Mutations in a nanobody against a Hymenobacter ParB N-terminal domain-containing protein

The target was a ParB N-terminal domain-containing protein from Hymenobacter, possibly a single domain of it, with the sequence: MSDDYKIKWLKKPKKHDYKAATTYLSLLYKADLAKQMVKELEETSSSDFQAKDIFRASALPMLDTGNRYVEQEYNKITRGEKLAPLLLVRDSANTKVTIADGYHRLCAVYAVNEDAAIRCKIV

The starting nanobody, numbered sequentially along its chain, was: DVQLVESGGGVVQPGGSLRLSCVASGYISSFNVMGWYRQAPGKEREKVAHITKKGFTLYADSAKGRFTISRDESKNTVYLQMNSLRPEDTAAYYCRAYDVTTQQAYWGQGTLVTVSS

The predicted pose of the binder on its target:
């Protein structure tokens, strides 16, 4: 078990993360626009934002380990395993950010270190 | 200056219970993770459990289902409730506080737990 609680990141998202983002964004936007957003996410370079800032911008609640996906991501952190970057979409009309993929990872990271840098792709 | 003081150790029979306490000189909310470790004679120190500032817990397999870690910020204390104790739980138990920003660990002096008939 890790004793330093360092947050480690994969270089880029997994293919299924982009598929999950497309599915989610298709609930919020027309399918063609959702696919276009995800294509842009695939092509953009990574950025870092603090976990607390992403949380505040998303306006989403904190989930705990009662959620099995948060628990799974938390266990990766405690084992020193790498997490996939988050996929974010700016929602300027509502002055917030949509987490297209990685909400459970955000919760797990925040629980350990609210100031942690989160590797993201954002459009 | 950080001080951690453990208490609650003692001698119990197998199947018994003990509650360990760790009182900090500073606010426990200042540390990202607090935990309990133990060291039996002739063995390396091992993690028993930890709790994050946000209440997330982790238990070693040997502790799972029998031990419960908790925190009480009003008393500036972290607890380890140990139930169904076994002779192999006999060890010195140490409180640890960890600050991920400074990468510094702080340790208490330890409290002895002996489980024997």
């Amino acid at each position: 078990m890790s004793d330093d609680y360092k947050i480690k990141w994969l270089k880029k998202p997994k293919k299924h993360d982009y598929k999950a983002a497309t599915t989610y964004l298709s609930l919020l936007y027309k399918a063609d626009l959702a696919k276009q957003m995800v294509k842009e996410l695939e092509e953009t370079s990574s950025s870092d934002f603090q976990a607390k800032d992403i949380f505040r911008a998303s306006a989403l609640p904190m989930l705990d380990t009662g959620n099995r996906y948060v628990e799974q991501e938390y266990n990766k952190i405690t084992r020193g395993e790498k997490l996939a970057p988050l996929l974010l979409v700016r929602d300027s009309a509502n002055t917030k950010v949509t987490i297209a993929d990685g909400y459970h990872r955000l919760c797990a990271v925040y629980a350990v270190n609210e100031d942690a840098a989160i590797r993201c792709k954002i459009v | 200056d950080v001080q951690l003081v453990e208490s609650g150790g003692g001698v119990v029979q197998p199947g018994g219970s003990l509650r360990l306490s760790c009182v900090a000189s500073g606010y426990i909310s200042s540390f990202n993770v607090m935990g309990w470790y133990r060291q039996a004679p002739g063995k390396e120190r091992e993690k028993v459990a930890h709790i994050t500032k946000k209440g997330f817990t982790l238990y070693a397999d040997s502790a799972k289902g029998r031990f419960t870690i908790s925190r009480d910020e009003s008393k500036n204390t972290v607890y380890l409730q140990m139930n169904s104790l076994r002779p192999e739980d006999t060890a010195a138990y140490y409180c640890r506080a960890y600050d991920v920003t400074t990468q510094q660990a702080y340790w208490g002096q330890g409290t002895l737990v002996t489980v024997s008939s």

All structures and binding effects described here were predicted by computation rather than measured in a laboratory.

The first design combined F to V at position 56 in CDR2 with Y to W at position 98 in CDR3. The nanobody's F56 had rested against target M62, D64, T65, V70, Y74 and A111, and its Y98 against target D4 and Y5. Predicted affinity decreased sharply, and the starting nanobody remained the incumbent, the best design so far. No reliable binding arrangement emerged. Valine may have underfilled the broad site around position 56, or tryptophan may have crowded its neighbors, but the effects could not be separated.

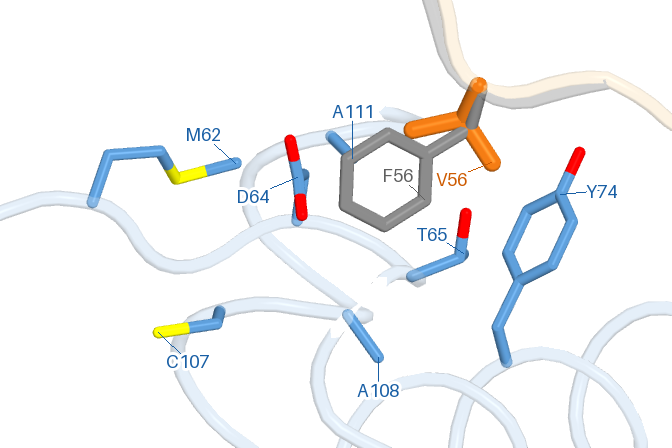
F to V at position 56, overlaid on the earlier pose near target M62, Y74 and A111, with the old side chain gray, the new one orange and target residues blue. Throughout, dashed lines are the polar contacts of just the one model drawn; some don't hold up in repeat predictions, and the text doesn't count them.

The next design changed T to A at position 52 in CDR2, where threonine had touched target Y74 and hydrogen-bonded to the backbone of A111. The result was a large predicted loss. Alanine lay against A111 but kept neither original interaction, and the nanobody's K47 lost its hydrogen bond to target Y5. A methyl group apparently could not replace a side chain that offered both a hydroxyl and enough bulk to reach Y74.

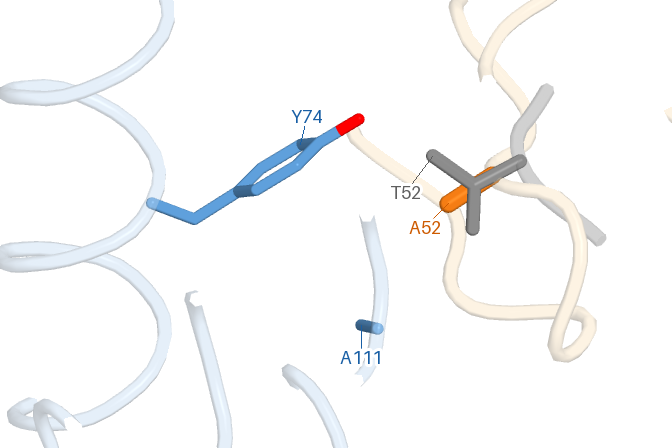
T to A at position 52, with target Y74 and A111.

F to R at position 56 replaced the ring that lay among target M62, V70, Y74 and A111. This was computed to be strongly unfavorable, and the complex could not be modelled with confidence. Although target D64 offered a negative charge nearby, the site was largely nonpolar and probably a poor place to bury arginine.

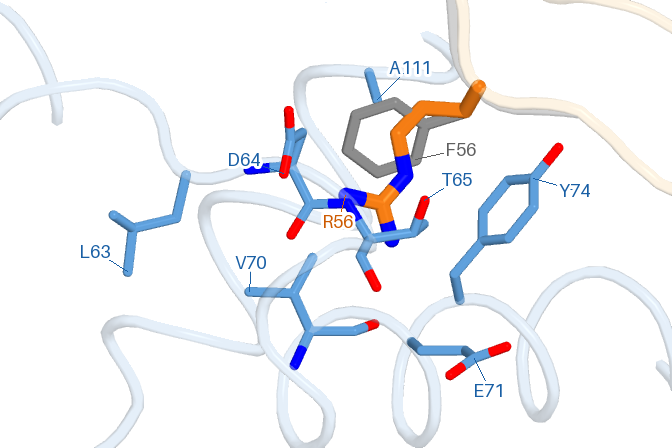
F to R at position 56, overlaid on the earlier pose near target D64, V70, Y74 and A111.

Another CDR2 design carried K to Y at position 54, whose lysine had lain along target Y110 and A111. Computed binding was essentially unchanged, so the incumbent stayed. Tyrosine kept those contacts and reached M62. The nanobody's K53 also formed a salt bridge with target E114, while its F56 lost touch with target D64. The position seemed to accept a ring in place of a long aliphatic chain, with no net benefit.

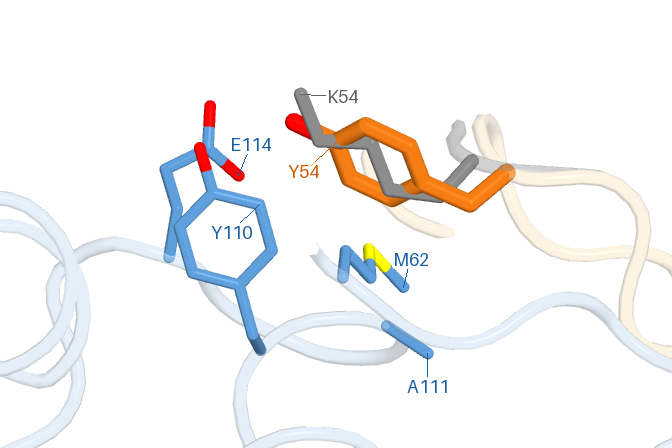
K to Y at position 54, with target M62, Y110, A111 and E114.

V to E at position 33 in CDR1 was paired with L to Y at position 58 in CDR2. The valine had touched target Y5, and the leucine target M1 and T78. Computed binding went down steeply, leaving no dependable pose. Glutamate may have been unwelcome against Y5 and near the acidic D3 and D4, though the larger side chain at position 58 could equally have been responsible.

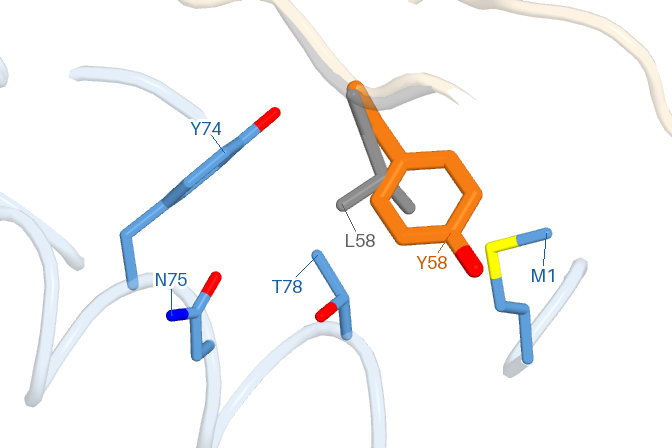
L to Y at position 58, overlaid on the earlier pose near target M1, Y74, N75 and T78.

Y to N at position 98 exchanged the ring that had covered target D4 and Y5 for a small amide. The mutation was expected to hurt binding. Asparagine still touched Y5 and made a hydrogen bond to the backbone of D3, but it no longer lay against D4. The new polar interaction evidently did not make up for the broad surface of the ring.

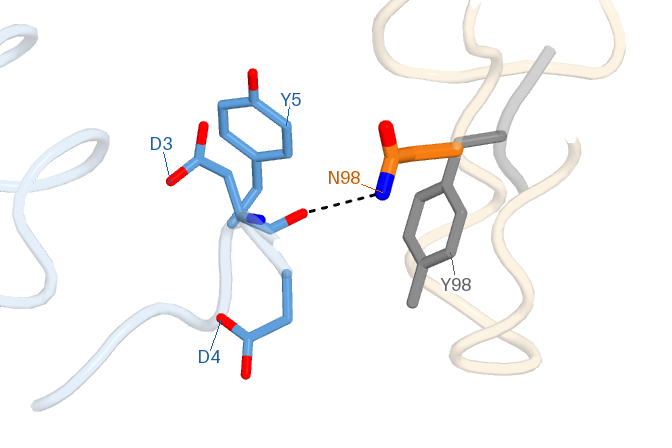
Y to N at position 98, with target D3, D4 and Y5.

A further design made V to W at position 33, where valine had sat against target Y5. Predicted affinity fell a long way, and no trustworthy complex was obtained. Tryptophan preserved the nonpolar character of the position, so its much greater size was the likely difficulty.

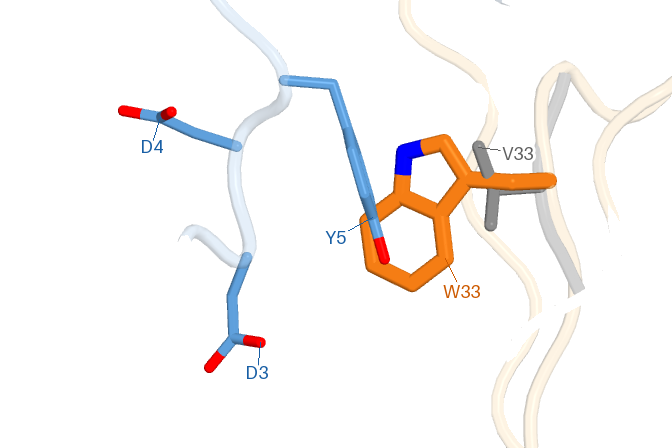
V to W at position 33, overlaid on the earlier pose near target D3, D4 and Y5.

Two CDR3 mutations came together, Y to L at position 98 and V to I at position 100. The tyrosine had contacted target D4 and Y5, and the valine target Y5 and N113. The pair brought a predicted loss. Both new side chains touched the same residues as before, so the contacts did not explain it. Leucine may have fitted less well than a flat ring, but isoleucine could also have contributed.

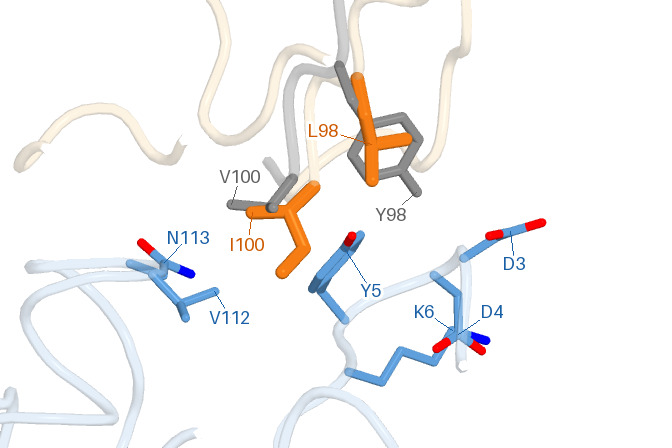
Y to L at position 98 and V to I at position 100, with target D4, Y5, V112 and N113.

Also in CDR3, R to V at position 96 accompanied Y to G at position 98. The arginine had hydrogen-bonded to the backbone of target D3, while the tyrosine had leaned on D4 and Y5. The combination was computed to be highly unfavorable and gave no convincing pose. It removed both a hydrogen-bond donor and a packing surface from the target's N-terminal loop, and glycine may additionally have loosened CDR3.

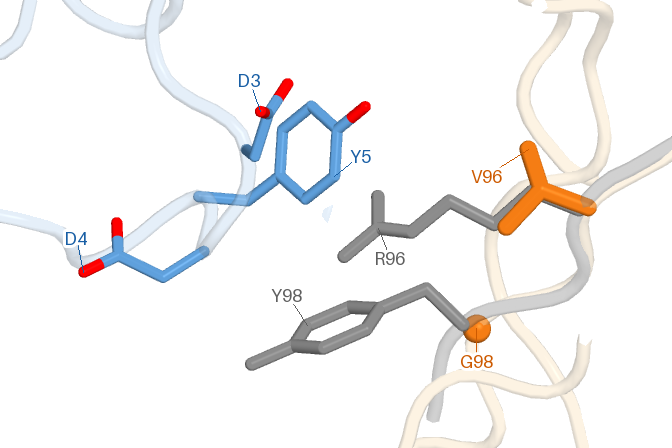
R to V at position 96 and Y to G at position 98, overlaid on the earlier pose near target D3, D4 and Y5.

The following design joined I to V at position 28 in CDR1 with K to A at position 54. The isoleucine had made no consistent contact with the target, whereas the lysine had touched target Y110 and A111. A large loss was predicted, and the nanobody's placement became uncertain. Since tyrosine had been tolerated at position 54, alanine may simply have been too short, although an indirect effect of position 28 on the shape of CDR1 remained possible.

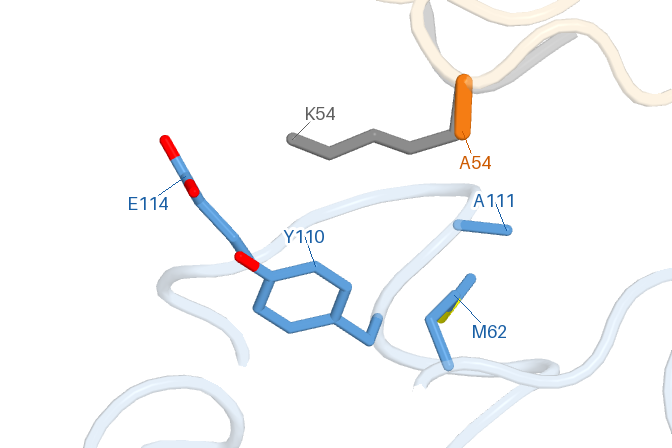
K to A at position 54, overlaid on the earlier pose near target Y110, A111 and E114.

T to F at position 52 was tested with Y to A at position 98. The threonine had engaged target Y74 and the A111 backbone, and the tyrosine target D4 and Y5. Predicted affinity decreased. The nanobody shifted, with F52 against target T65, Y74 and A111 but lacking the hydrogen bond, and A98 touching only Y5. Its T57 and L58 found new contacts, while its K47 lost its links to target D3 and Y5. The added packing around CDR2 apparently did not offset what was given up, and the starting nanobody was still the incumbent.

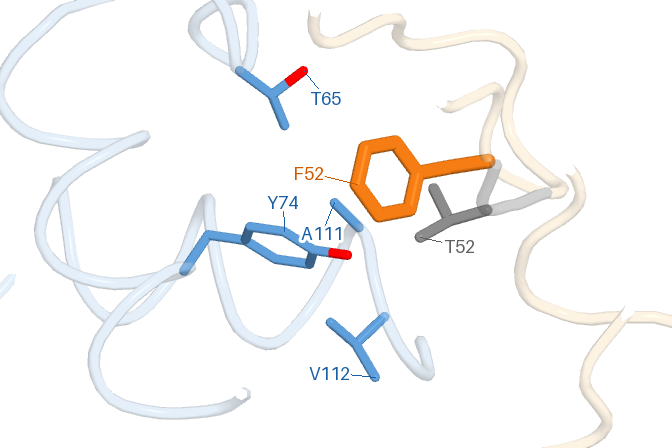
T to F at position 52, with target T65, Y74, A111 and V112.

The next design changed L to I at position 58, where leucine had contacted target M1 and T78. Computed binding went up, and this design became the incumbent. Isoleucine lay against E71 and Y74 on the target's helix instead. The nanobody's T57 gained a backbone hydrogen bond to target T65, its T52 packed against A111, and its K54 reached E114. Its K47 lost the salt bridge to target D3 and the hydrogen bond to Y5. Moving the side-chain branch closer to the backbone probably let CDR2 seat better, which seemed to outweigh the losses at the target's N-terminus.

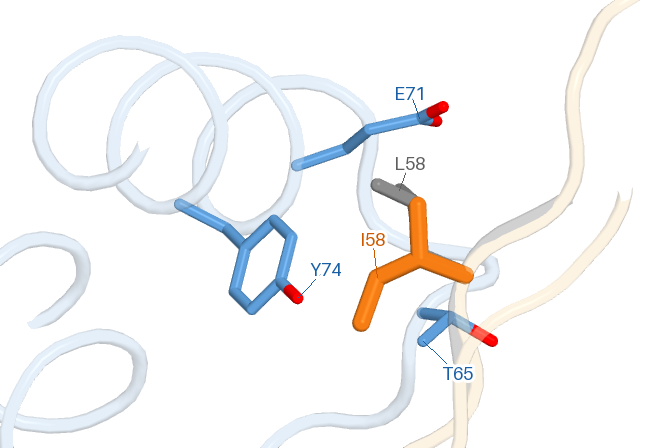
L to I at position 58, with the old nanobody overlaid on the new pose near target T65, E71 and Y74.

On that background, H to E at position 50 was combined with T to I at position 57, both in CDR2. The histidine had hydrogen-bonded to target Y5 and Y74, and the threonine had bonded to target T65 through both its backbone and its side chain. The design gave a predicted gain and took over as the incumbent. Glutamate kept the bonds to the tyrosines and also packed against them, while isoleucine retained the backbone bond to T65. The nanobody's K47 recovered its salt bridge with target D3, and its G55 gained a backbone bond to T65, though its Y37 lost a bond to D3. A carboxylate is a good acceptor for tyrosine hydroxyls, and K47 may have eased the repulsion between E50 and nearby target D3. Neither mutation was tested alone, so the credit could not be divided.

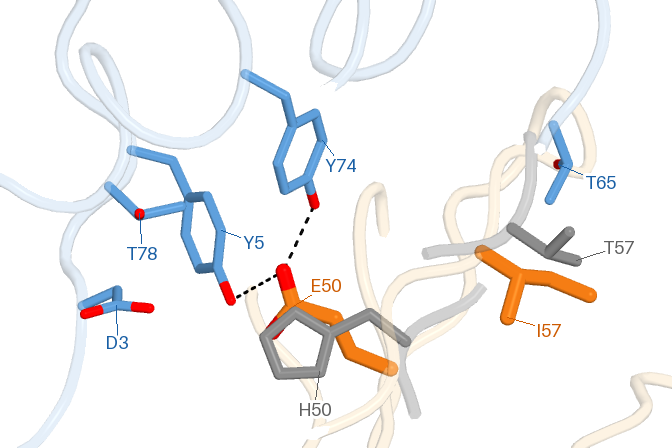
H to E at position 50 and T to I at position 57, with target D3, Y5, T65 and Y74.

F to M at position 56 then came with V to I at position 100. In this incumbent, the phenylalanine had touched target D64, T65, V70, E71, Y74 and A111, and the valine target N113. The pair was expected to hurt binding and was not kept. Methionine held most of the ring's contacts, trading E71 for A108, and isoleucine added Y5, but the nanobody's G55 lost its bond to target T65. A flexible chain may have supported CDR2 less well than a rigid ring, though isoleucine at position 100 had also been part of an earlier predicted loss.

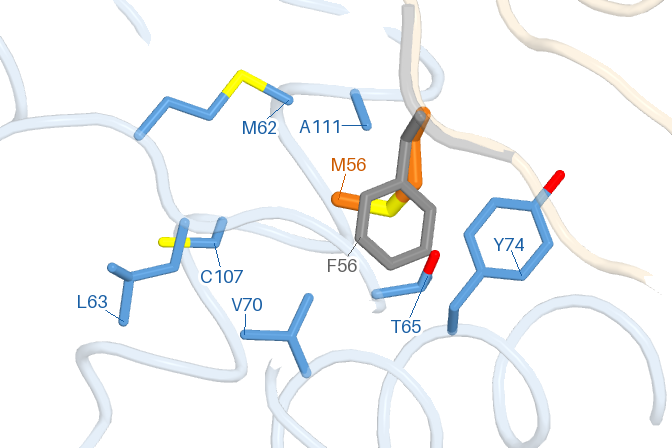
F to M at position 56, with target M62, T65, V70, Y74 and A111.

Another design paired G to D at position 55 in CDR2 with Y to F at position 98. The glycine's backbone had bonded to target T65, and the tyrosine had covered target D4 and Y5 while bonding to the D4 backbone. Predicted affinity increased, making this the new incumbent. Aspartate preserved the backbone bond, and phenylalanine kept the packing without the hydroxyl. The nanobody's Q103 now bonded to the backbone of target D4 and touched K6. The ring thus appeared to matter more than its hydroxyl, whose role Q103 may have taken over. Aspartate showed no new contact, but a contribution from it could not be excluded.

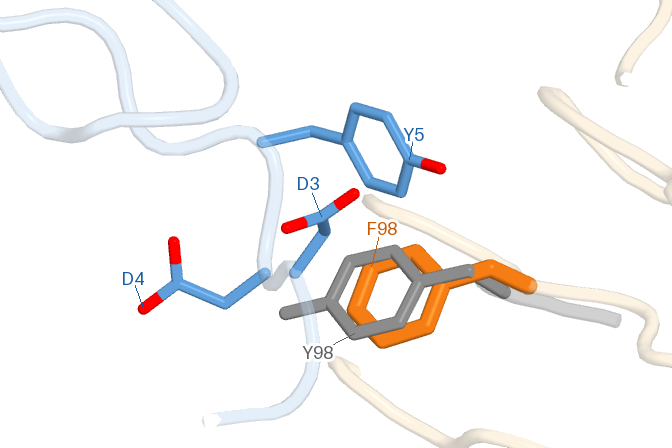
Y to F at position 98, with target D3, D4 and Y5.

E to F at position 50 was tried alongside K to M at position 54. The glutamate had bonded to and packed against target Y5 and Y74, and the lysine had lain on target Y110, A111 and E114, forming a salt bridge with E114. Computed binding dropped heavily. Phenylalanine only grazed the tyrosines, and methionine kept Y110 and A111 but lost E114. Because an uncharged residue had been tolerated at position 54 in the starting nanobody, the missing hydrogen bonds at position 50 were the likelier cause, although the salt bridge may have mattered by this stage.

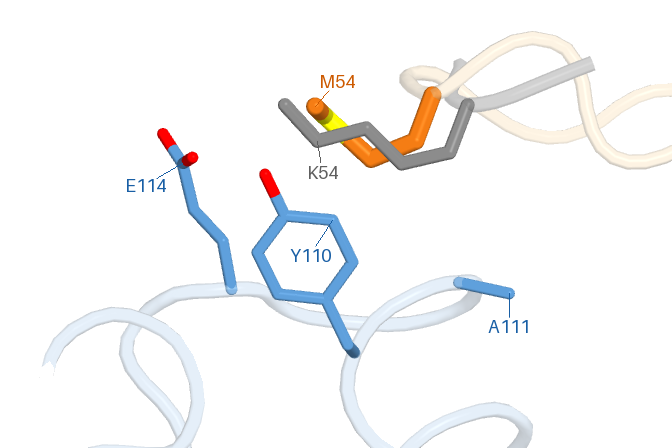
K to M at position 54, with target Y110, A111 and E114.

A different pairing put E to R at position 50 with F to P at position 56. The glutamate had bridged target Y5 and Y74, and the phenylalanine had filled the site around target M62, V70, Y74 and A111. The predicted loss was large, and no credible pose was found. Arginine might have complemented target D3, but it is long and a poor hydrogen-bond acceptor. Proline removed the aromatic ring and may have distorted CDR2, so either mutation could have been enough.

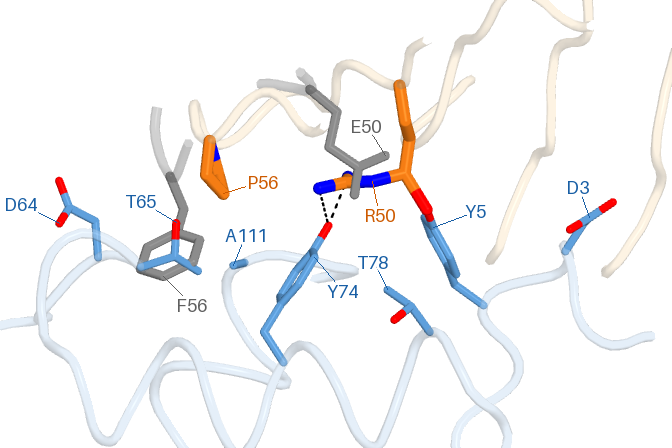
E to R at position 50 and F to P at position 56, overlaid on the earlier pose near target D3, Y5, Y74 and A111.

I to R at position 58 was combined with F to L at position 98. The isoleucine had rested on target E71 and Y74, and the phenylalanine on target D4 and Y5. This was computed to be very unfavorable. Arginine touched Y74 and bonded to N75 instead of pairing with E71, and leucine kept only Y5. The nanobody's K64 also lost a salt bridge with target E71, and its I57 no longer packed against target T65. The long charged side chain may have unsettled the fit against the helix, compounding the loss of the ring at position 98.

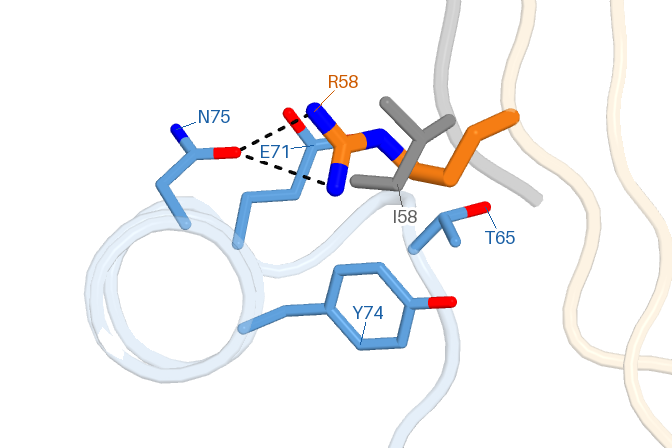
I to R at position 58, with target T65, E71, Y74 and N75.

F to I at position 56 substituted a branched side chain for the ring contacting target M62, D64, T65, V70, Y74 and A111. Predicted affinity went down, and the incumbent was retained. Isoleucine kept all those partners except V70. Nonpolar character alone seemed insufficient, and the site probably needed the reach and flat shape of phenylalanine.

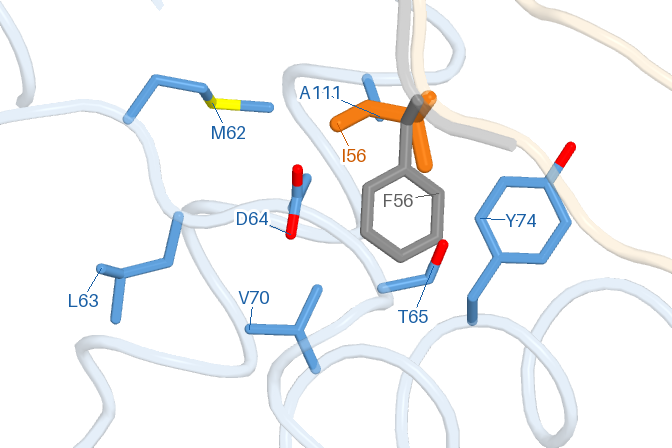
F to I at position 56, with target M62, T65, V70, Y74 and A111.

The best design overall carried H to E at position 50, G to D at position 55, T to I at position 57, L to I at position 58 and Y to F at position 98. It had a confidently modelled interface and a large predicted gain over the starting nanobody. Its sequence was: DVQLVESGGGVVQPGGSLRLSCVASGYISSFNVMGWYRQAPGKEREKVAEITKKDFIIYADSAKGRFTISRDESKNTVYLQMNSLRPEDTAAYYCRAFDVTTQQAYWGQGTLVTVSS

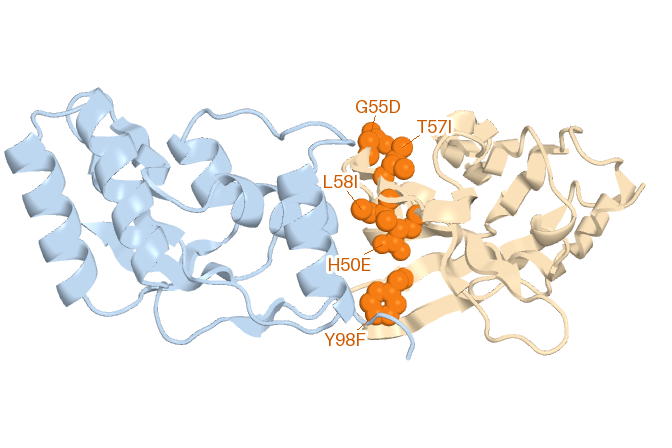
The whole final complex, with the target pale blue, the nanobody pale orange and the side chains that differ from the start shown as orange spheres.

Against this target, the predictions favored an interface carried mainly by CDR2. They favored phenylalanine at nanobody position 56, filling the site formed by target M62, V70, Y74 and A111, and isoleucine at position 58 against target E71 and Y74. Position 50 appeared to need a hydrogen-bonding partner for target Y5 and Y74, with glutamate in the best design. Position 52 suited threonine, which reached both Y74 and the A111 backbone, while position 54 accepted either lysine or tyrosine along Y110 and A111. Positions 55 and 57 held target T65 through their backbones, and the value of their new side chains was never isolated.

Along the target's N-terminal loop, the predictions favored a phenyl ring at nanobody position 98 over target D4 and Y5 and a compact valine at position 33, with R96 and K47 left in place beside target D3. They argued against replacing F56, shrinking position 52 or 98, or adding bulk at position 33. With less certainty, because these came in pairs of mutations, they also disfavored phenylalanine or arginine at position 50, alanine at position 54, tyrosine or arginine at position 58, and isoleucine at position 100.